The target is a ThiS family protein from Planctomycetaceae, or possibly one domain of it.

Target sequence: MPIHVELFGIPRQRAGVKELDVTAGDLQSLLLAIGRELPQLLDVCLDHDGRLKSGYLANINGRAFVTAAETPLTDGDNVLILSADAGG

Starting minibinder, 79 residues: SLKIEDMTKKHLEIAGRVLEKWAKEAGASADQMLQVKIFKDLVEESSEDDLEDAQDLLKHAIGMLGFSKKDVVAEVEAN

The site lies largely on the target's strands, where hydrophobic F8, F65, L80 and L82 are flanked by charged E6 and R12 and by loop residues such as A86. The binder faces it with helices 2 and 3. All structures and outcomes here reflect how a computational model sees the interface, and none comes from an experiment. Each candidate adds one mutation to the baseline, the best design so far.

## Candidate 1: D41N

What happens when D41, on binder helix 2, becomes asparagine?

Prediction: D41N is favored by the calculation. The aspartate only grazes target A86, whereas asparagine rests against it, and binder L57 gains contact with target L82. A neutral amide may be easier than a charge to place beside alanine. The mutation joins the baseline.

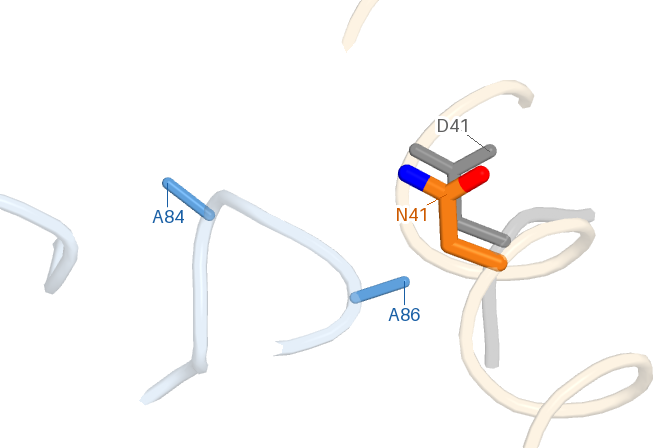
D41N near target A84 and A86, with the old side chain gray, the new one orange and target residues blue. Throughout, dashed lines are the polar contacts of just the one model drawn; the text counts only contacts that most of the models share.

## Candidate 2: E52Y

How does tyrosine fare in place of E52 on binder helix 3?

Prediction: The calculation strongly disfavors E52Y. Glutamate forms a salt bridge with target K18, which neutral tyrosine cannot reproduce. The variant has no reliable modelled placement, so the lost charge pair is only a plausible cause. E52 stays.

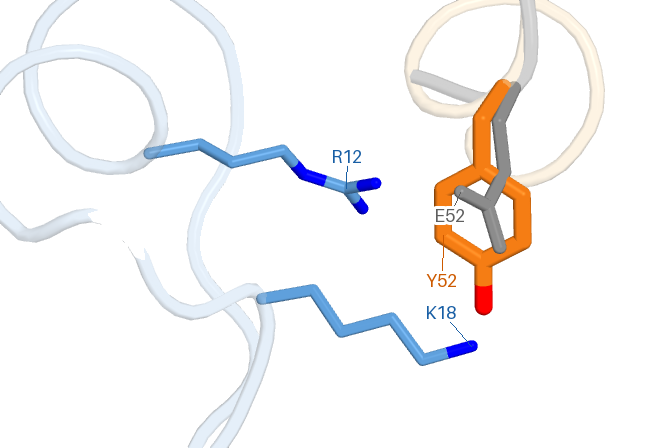
E52Y laid onto the baseline's pose, near target R12 and K18.

## Candidate 3: M64N

What follows from putting asparagine at binder position 64, on helix 3?

Prediction: M64N is disfavored. Methionine lies against target G62, R63 and F65, while the shorter, polar asparagine keeps only G62. Binder Q35 gains a hydrogen bond to the G62 backbone and binder H60 packs against target E6, but these apparently do not repay the loss. M64 is kept.

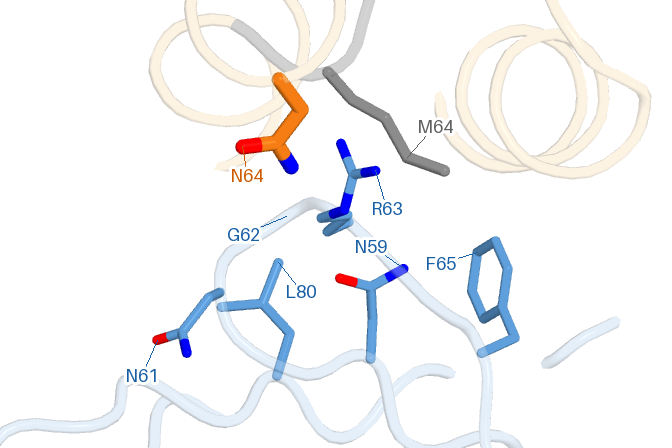
M64N with target residues including G62, R63 and F65.

## Candidate 4: L57I

Does it matter if binder L57, on helix 3, becomes its isomer isoleucine?

Prediction: L57I is heavily disfavored and is dropped. Leucine nestles against target F8 and L82, but the variant cannot be placed with confidence. Isoleucine is similarly hydrophobic but branches closer to the backbone, which suggests that shape matters here.

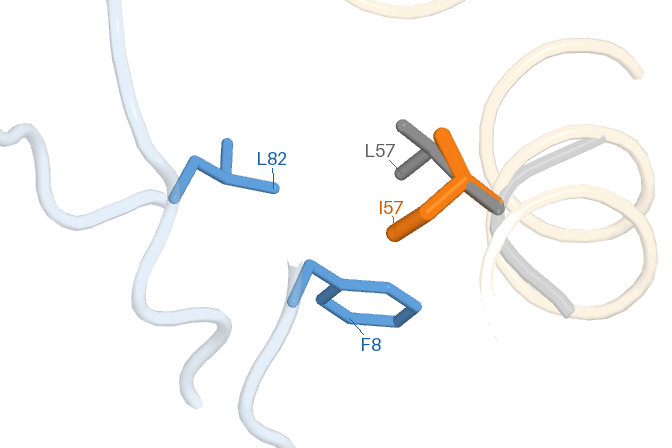
L57I overlaid on the baseline's pose, beside target F8 and L82.

## Candidate 5: H60S

What does serine do in place of H60 on binder helix 3?

Prediction: H60S is disfavored by a wide margin. Histidine hydrogen-bonds to target E6 and touches F8 and L80, all of which serine scarcely reaches. Binder D56 gains packing with target R12, but binder I38 and L57 lose target L82, and binder N41 loses target A86. The ring may help seat the wider interface, and it stays.

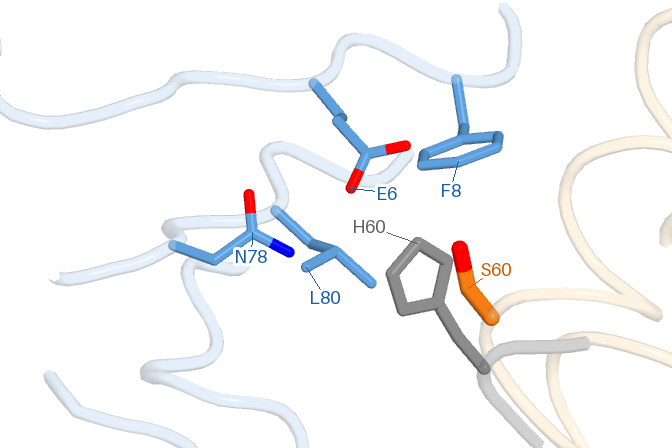
H60S among target E6, F8, N78 and L80.

## Candidate 6: H60A

And how does alanine behave at the same position?

Prediction: The calculation strongly disfavors H60A too. Of histidine's contacts, only a faint touch on target L80 remains. Binder D56 adds contacts with target R12 and K18, while binder N41 loses target A86 and binder M64 loses target F65. Alanine suits helices but, like serine, seems too short for this role. H60 remains.

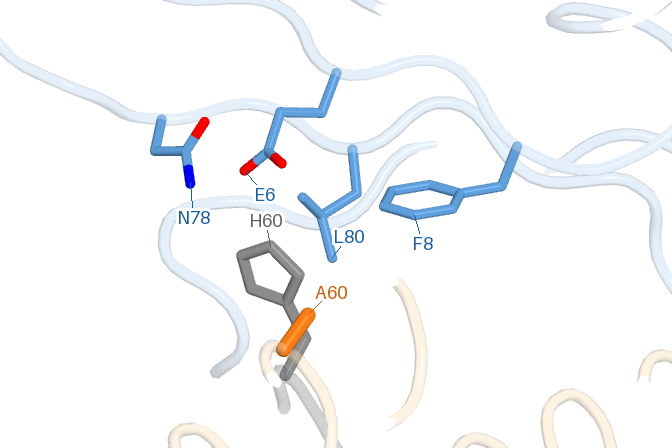
H60A among target E6, F8, N78 and L80.

## Candidate 7: D53Y

What if D53, on binder helix 3, becomes tyrosine?

Prediction: D53Y is sharply disfavored. Aspartate packs against target F8 and R12, forms a salt bridge with R12 and hydrogen-bonds to the G9 backbone. With tyrosine, no dependable arrangement emerges. A bulky neutral ring probably cannot stand in for this compact charge, and the baseline keeps D53.

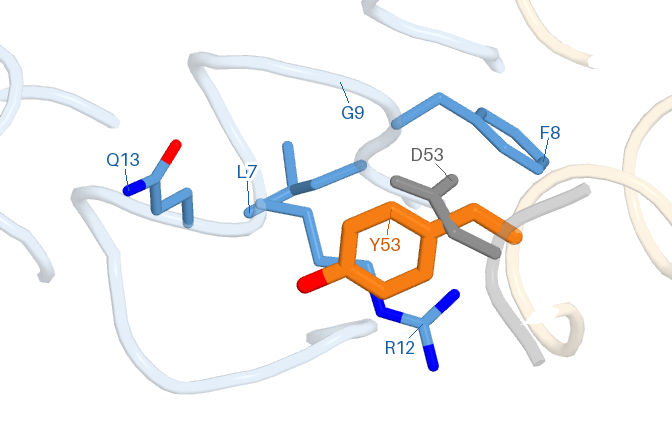
D53Y with target residues including F8, G9 and R12.

## Candidate 8: L57V

How does valine compare with leucine at binder position 57?

Prediction: L57V is strongly disfavored, so leucine stays. The complex is too uncertain to show what becomes of the contacts with target F8 and L82. Valine shares isoleucine's early branch, so both may fit this surface, or the helix itself, less well than leucine.

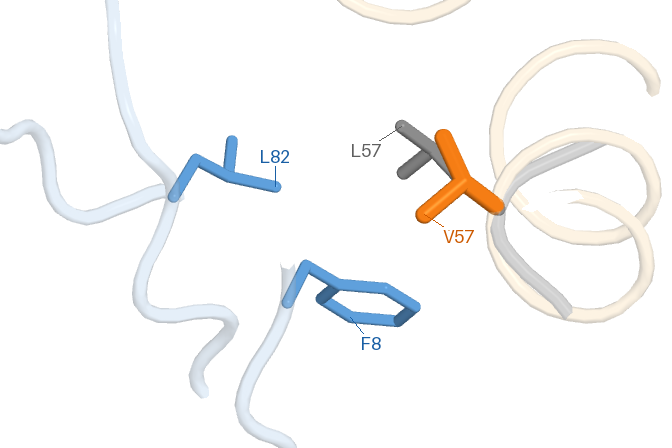
L57V laid onto the baseline's pose, beside target F8 and L82.

## Candidate 9: L34V

What does the same exchange do at L34, on binder helix 2?

Prediction: The calculation heavily disfavors L34V. Leucine contacts the target's own L57 and F65, whereas the variant's position on the target is unresolved. Valine's shorter reach or lower helix preference could be responsible. L34 is retained.

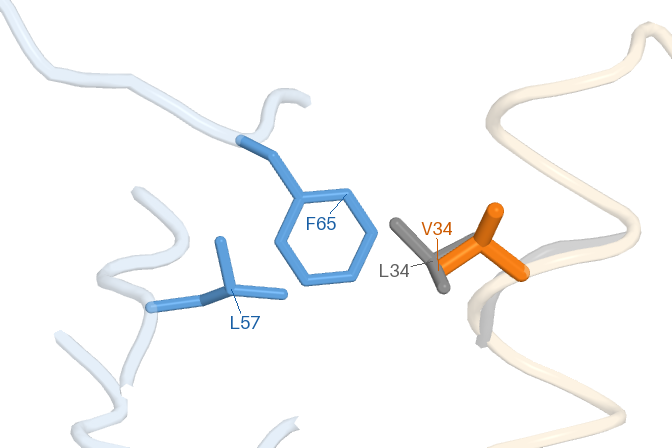
L34V overlaid on the baseline's pose, beside target L57 and F65.

## Candidate 10: E52M

What comes of placing methionine at binder position 52?

Prediction: E52M is greatly disfavored and is set aside. It removes the charge that pairs with target K18, and no trustworthy pose results. A flexible chain and an aromatic ring now fare alike, which points to the missing negative charge as the shared problem.

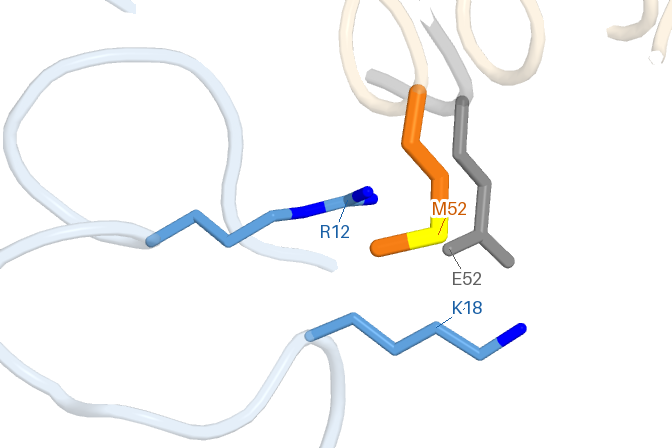
E52M near target R12 and K18.

## Candidate 11: Q35M

How does methionine fare in place of Q35 on binder helix 2?

Prediction: Q35M is favored. Both side chains lie against target F65, and the only added contact is binder H60 packing against target E6. The contacts say little about why, but flexible, nonpolar methionine plausibly suits an aromatic ring better than an amide does. The baseline now carries D41N and Q35M.

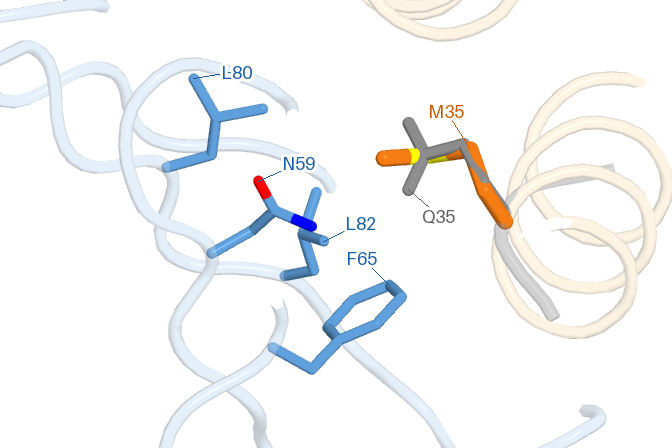
Q35M among target N59, F65, L80 and L82.

## Candidate 12: D56W

What happens when D56, on binder helix 3, becomes tryptophan?

Prediction: The calculation strongly disfavors D56W. Aspartate touches target F8 and forms a salt bridge with R12. Tryptophan keeps F8 but trades that bridge for packing and a hydrogen bond with target E6, while binder H60 loses its packing there. Although binder D50 picks up a bridge to R12, the new contacts seem a poor exchange. D56 stays.

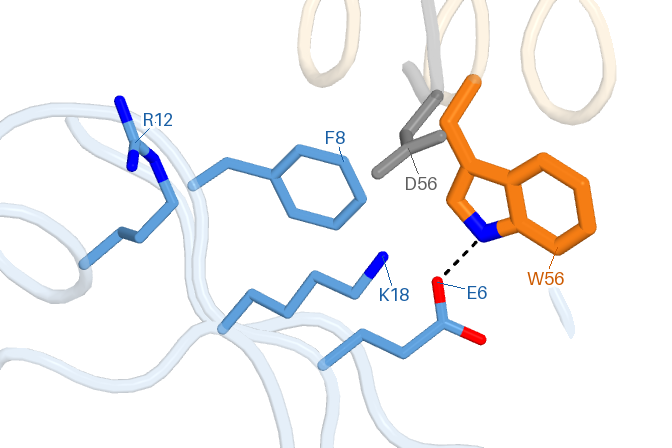
D56W among target E6, F8, R12 and K18.

## Candidate 13: D53L

What is the effect of leucine at binder position 53?

Prediction: D53L is disfavored by a large margin and is dropped. The variant has no convincing placement. Leucine resembles aspartate in outline, but its side chain can neither pair with target R12 nor hydrogen-bond to the G9 backbone. Together with D53Y, this suggests that polar chemistry matters here beyond size.

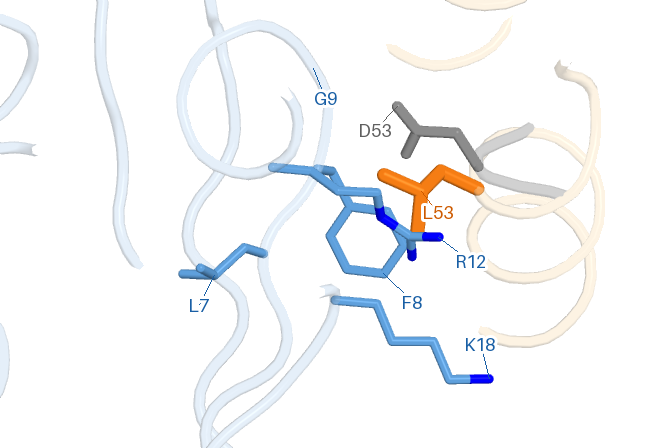
D53L laid onto the baseline's pose, near target F8, G9 and R12.

## Candidate 14: E45Q

What if E45, on binder helix 2, becomes glutamine?

Prediction: E45Q is neither favored nor disfavored. Glutamate rests against target G87, while glutamine just brushes A86. Neither the charge nor that loop contact appears to count for much, and the baseline is unchanged.

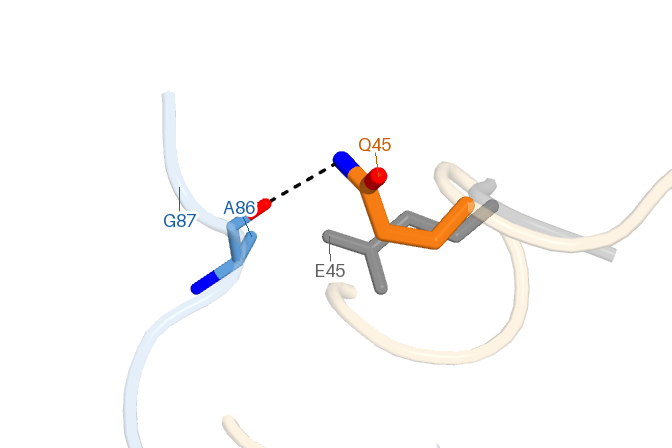
E45Q beside target A86 and G87.

## Candidate 15: M35L

How does leucine compare with methionine at binder position 35?

Prediction: M35L is strongly disfavored. Leucine still meets target F65, and binder M64 gains target L80, but binder N41 loses target A86 and binder D56 loses target F8. Unlike glutamine and methionine, leucine branches midway along its chain and may shift how the helices sit. M35 is kept.

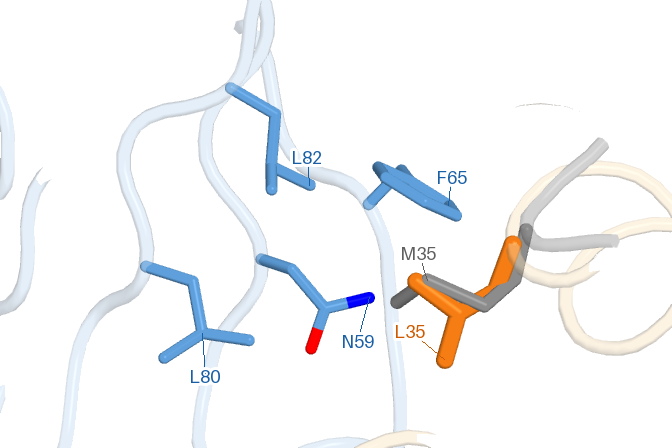
M35L among target N59, F65, L80 and L82.

## Candidate 16: E45L

What does leucine do at binder position 45?

Prediction: The calculation is essentially indifferent to E45L. Contact moves from target G87 to A86. Acidic, amide and hydrophobic side chains all fare similarly, suggesting a tolerant edge position. E45 stays.

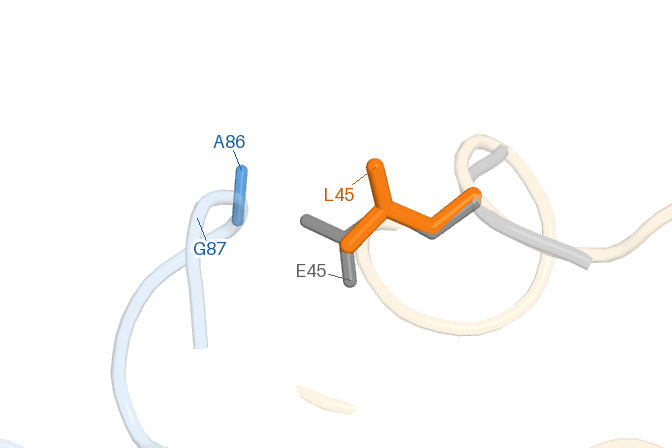
E45L beside target A86 and G87.

## What this target wants from a binder

The best design is candidate 11, carrying D41N and Q35M. The calculation strongly favors it over the start and models its interface with confidence.

Final sequence: SLKIEDMTKKHLEIAGRVLEKWAKEAGASADQMLMVKIFKNLVEESSEDDLEDAQDLLKHAIGMLGFSKKDVVAEVEAN

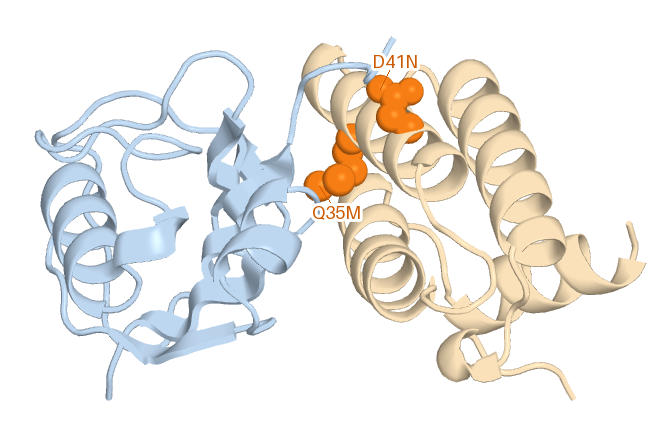
The final complex, with the target pale blue, the binder pale orange and the changed side chains, N41 and M35, as orange spheres.

On binder helix 3, the predictions favor acidic side chains facing the target's positive charges: E52 toward K18, and D53 and D56 toward R12, with D53 also reaching the G9 backbone. They prefer leucine at 57 against target F8 and L82, histidine at 60 against target E6 and L80, and methionine at 64 across target G62, R63 and F65.

On binder helix 2, they favor hydrophobic side chains around target F65, specifically leucine at 34 and flexible methionine at 35, along with neutral asparagine at 41 beside target A86. Binder D31 and I38 also touch F65 but are untested, and position 45 accepts both alternatives tried.

For predicted binding, the changes to avoid are replacing the acids at binder positions 52, 53 and 56 with hydrophobic or aromatic groups, shortening the side chains at 60 and 64, and treating hydrophobic residues as interchangeable. Valine at 34 or 57, isoleucine at 57 and leucine at 35 all remain nonpolar, yet each is strongly disfavored.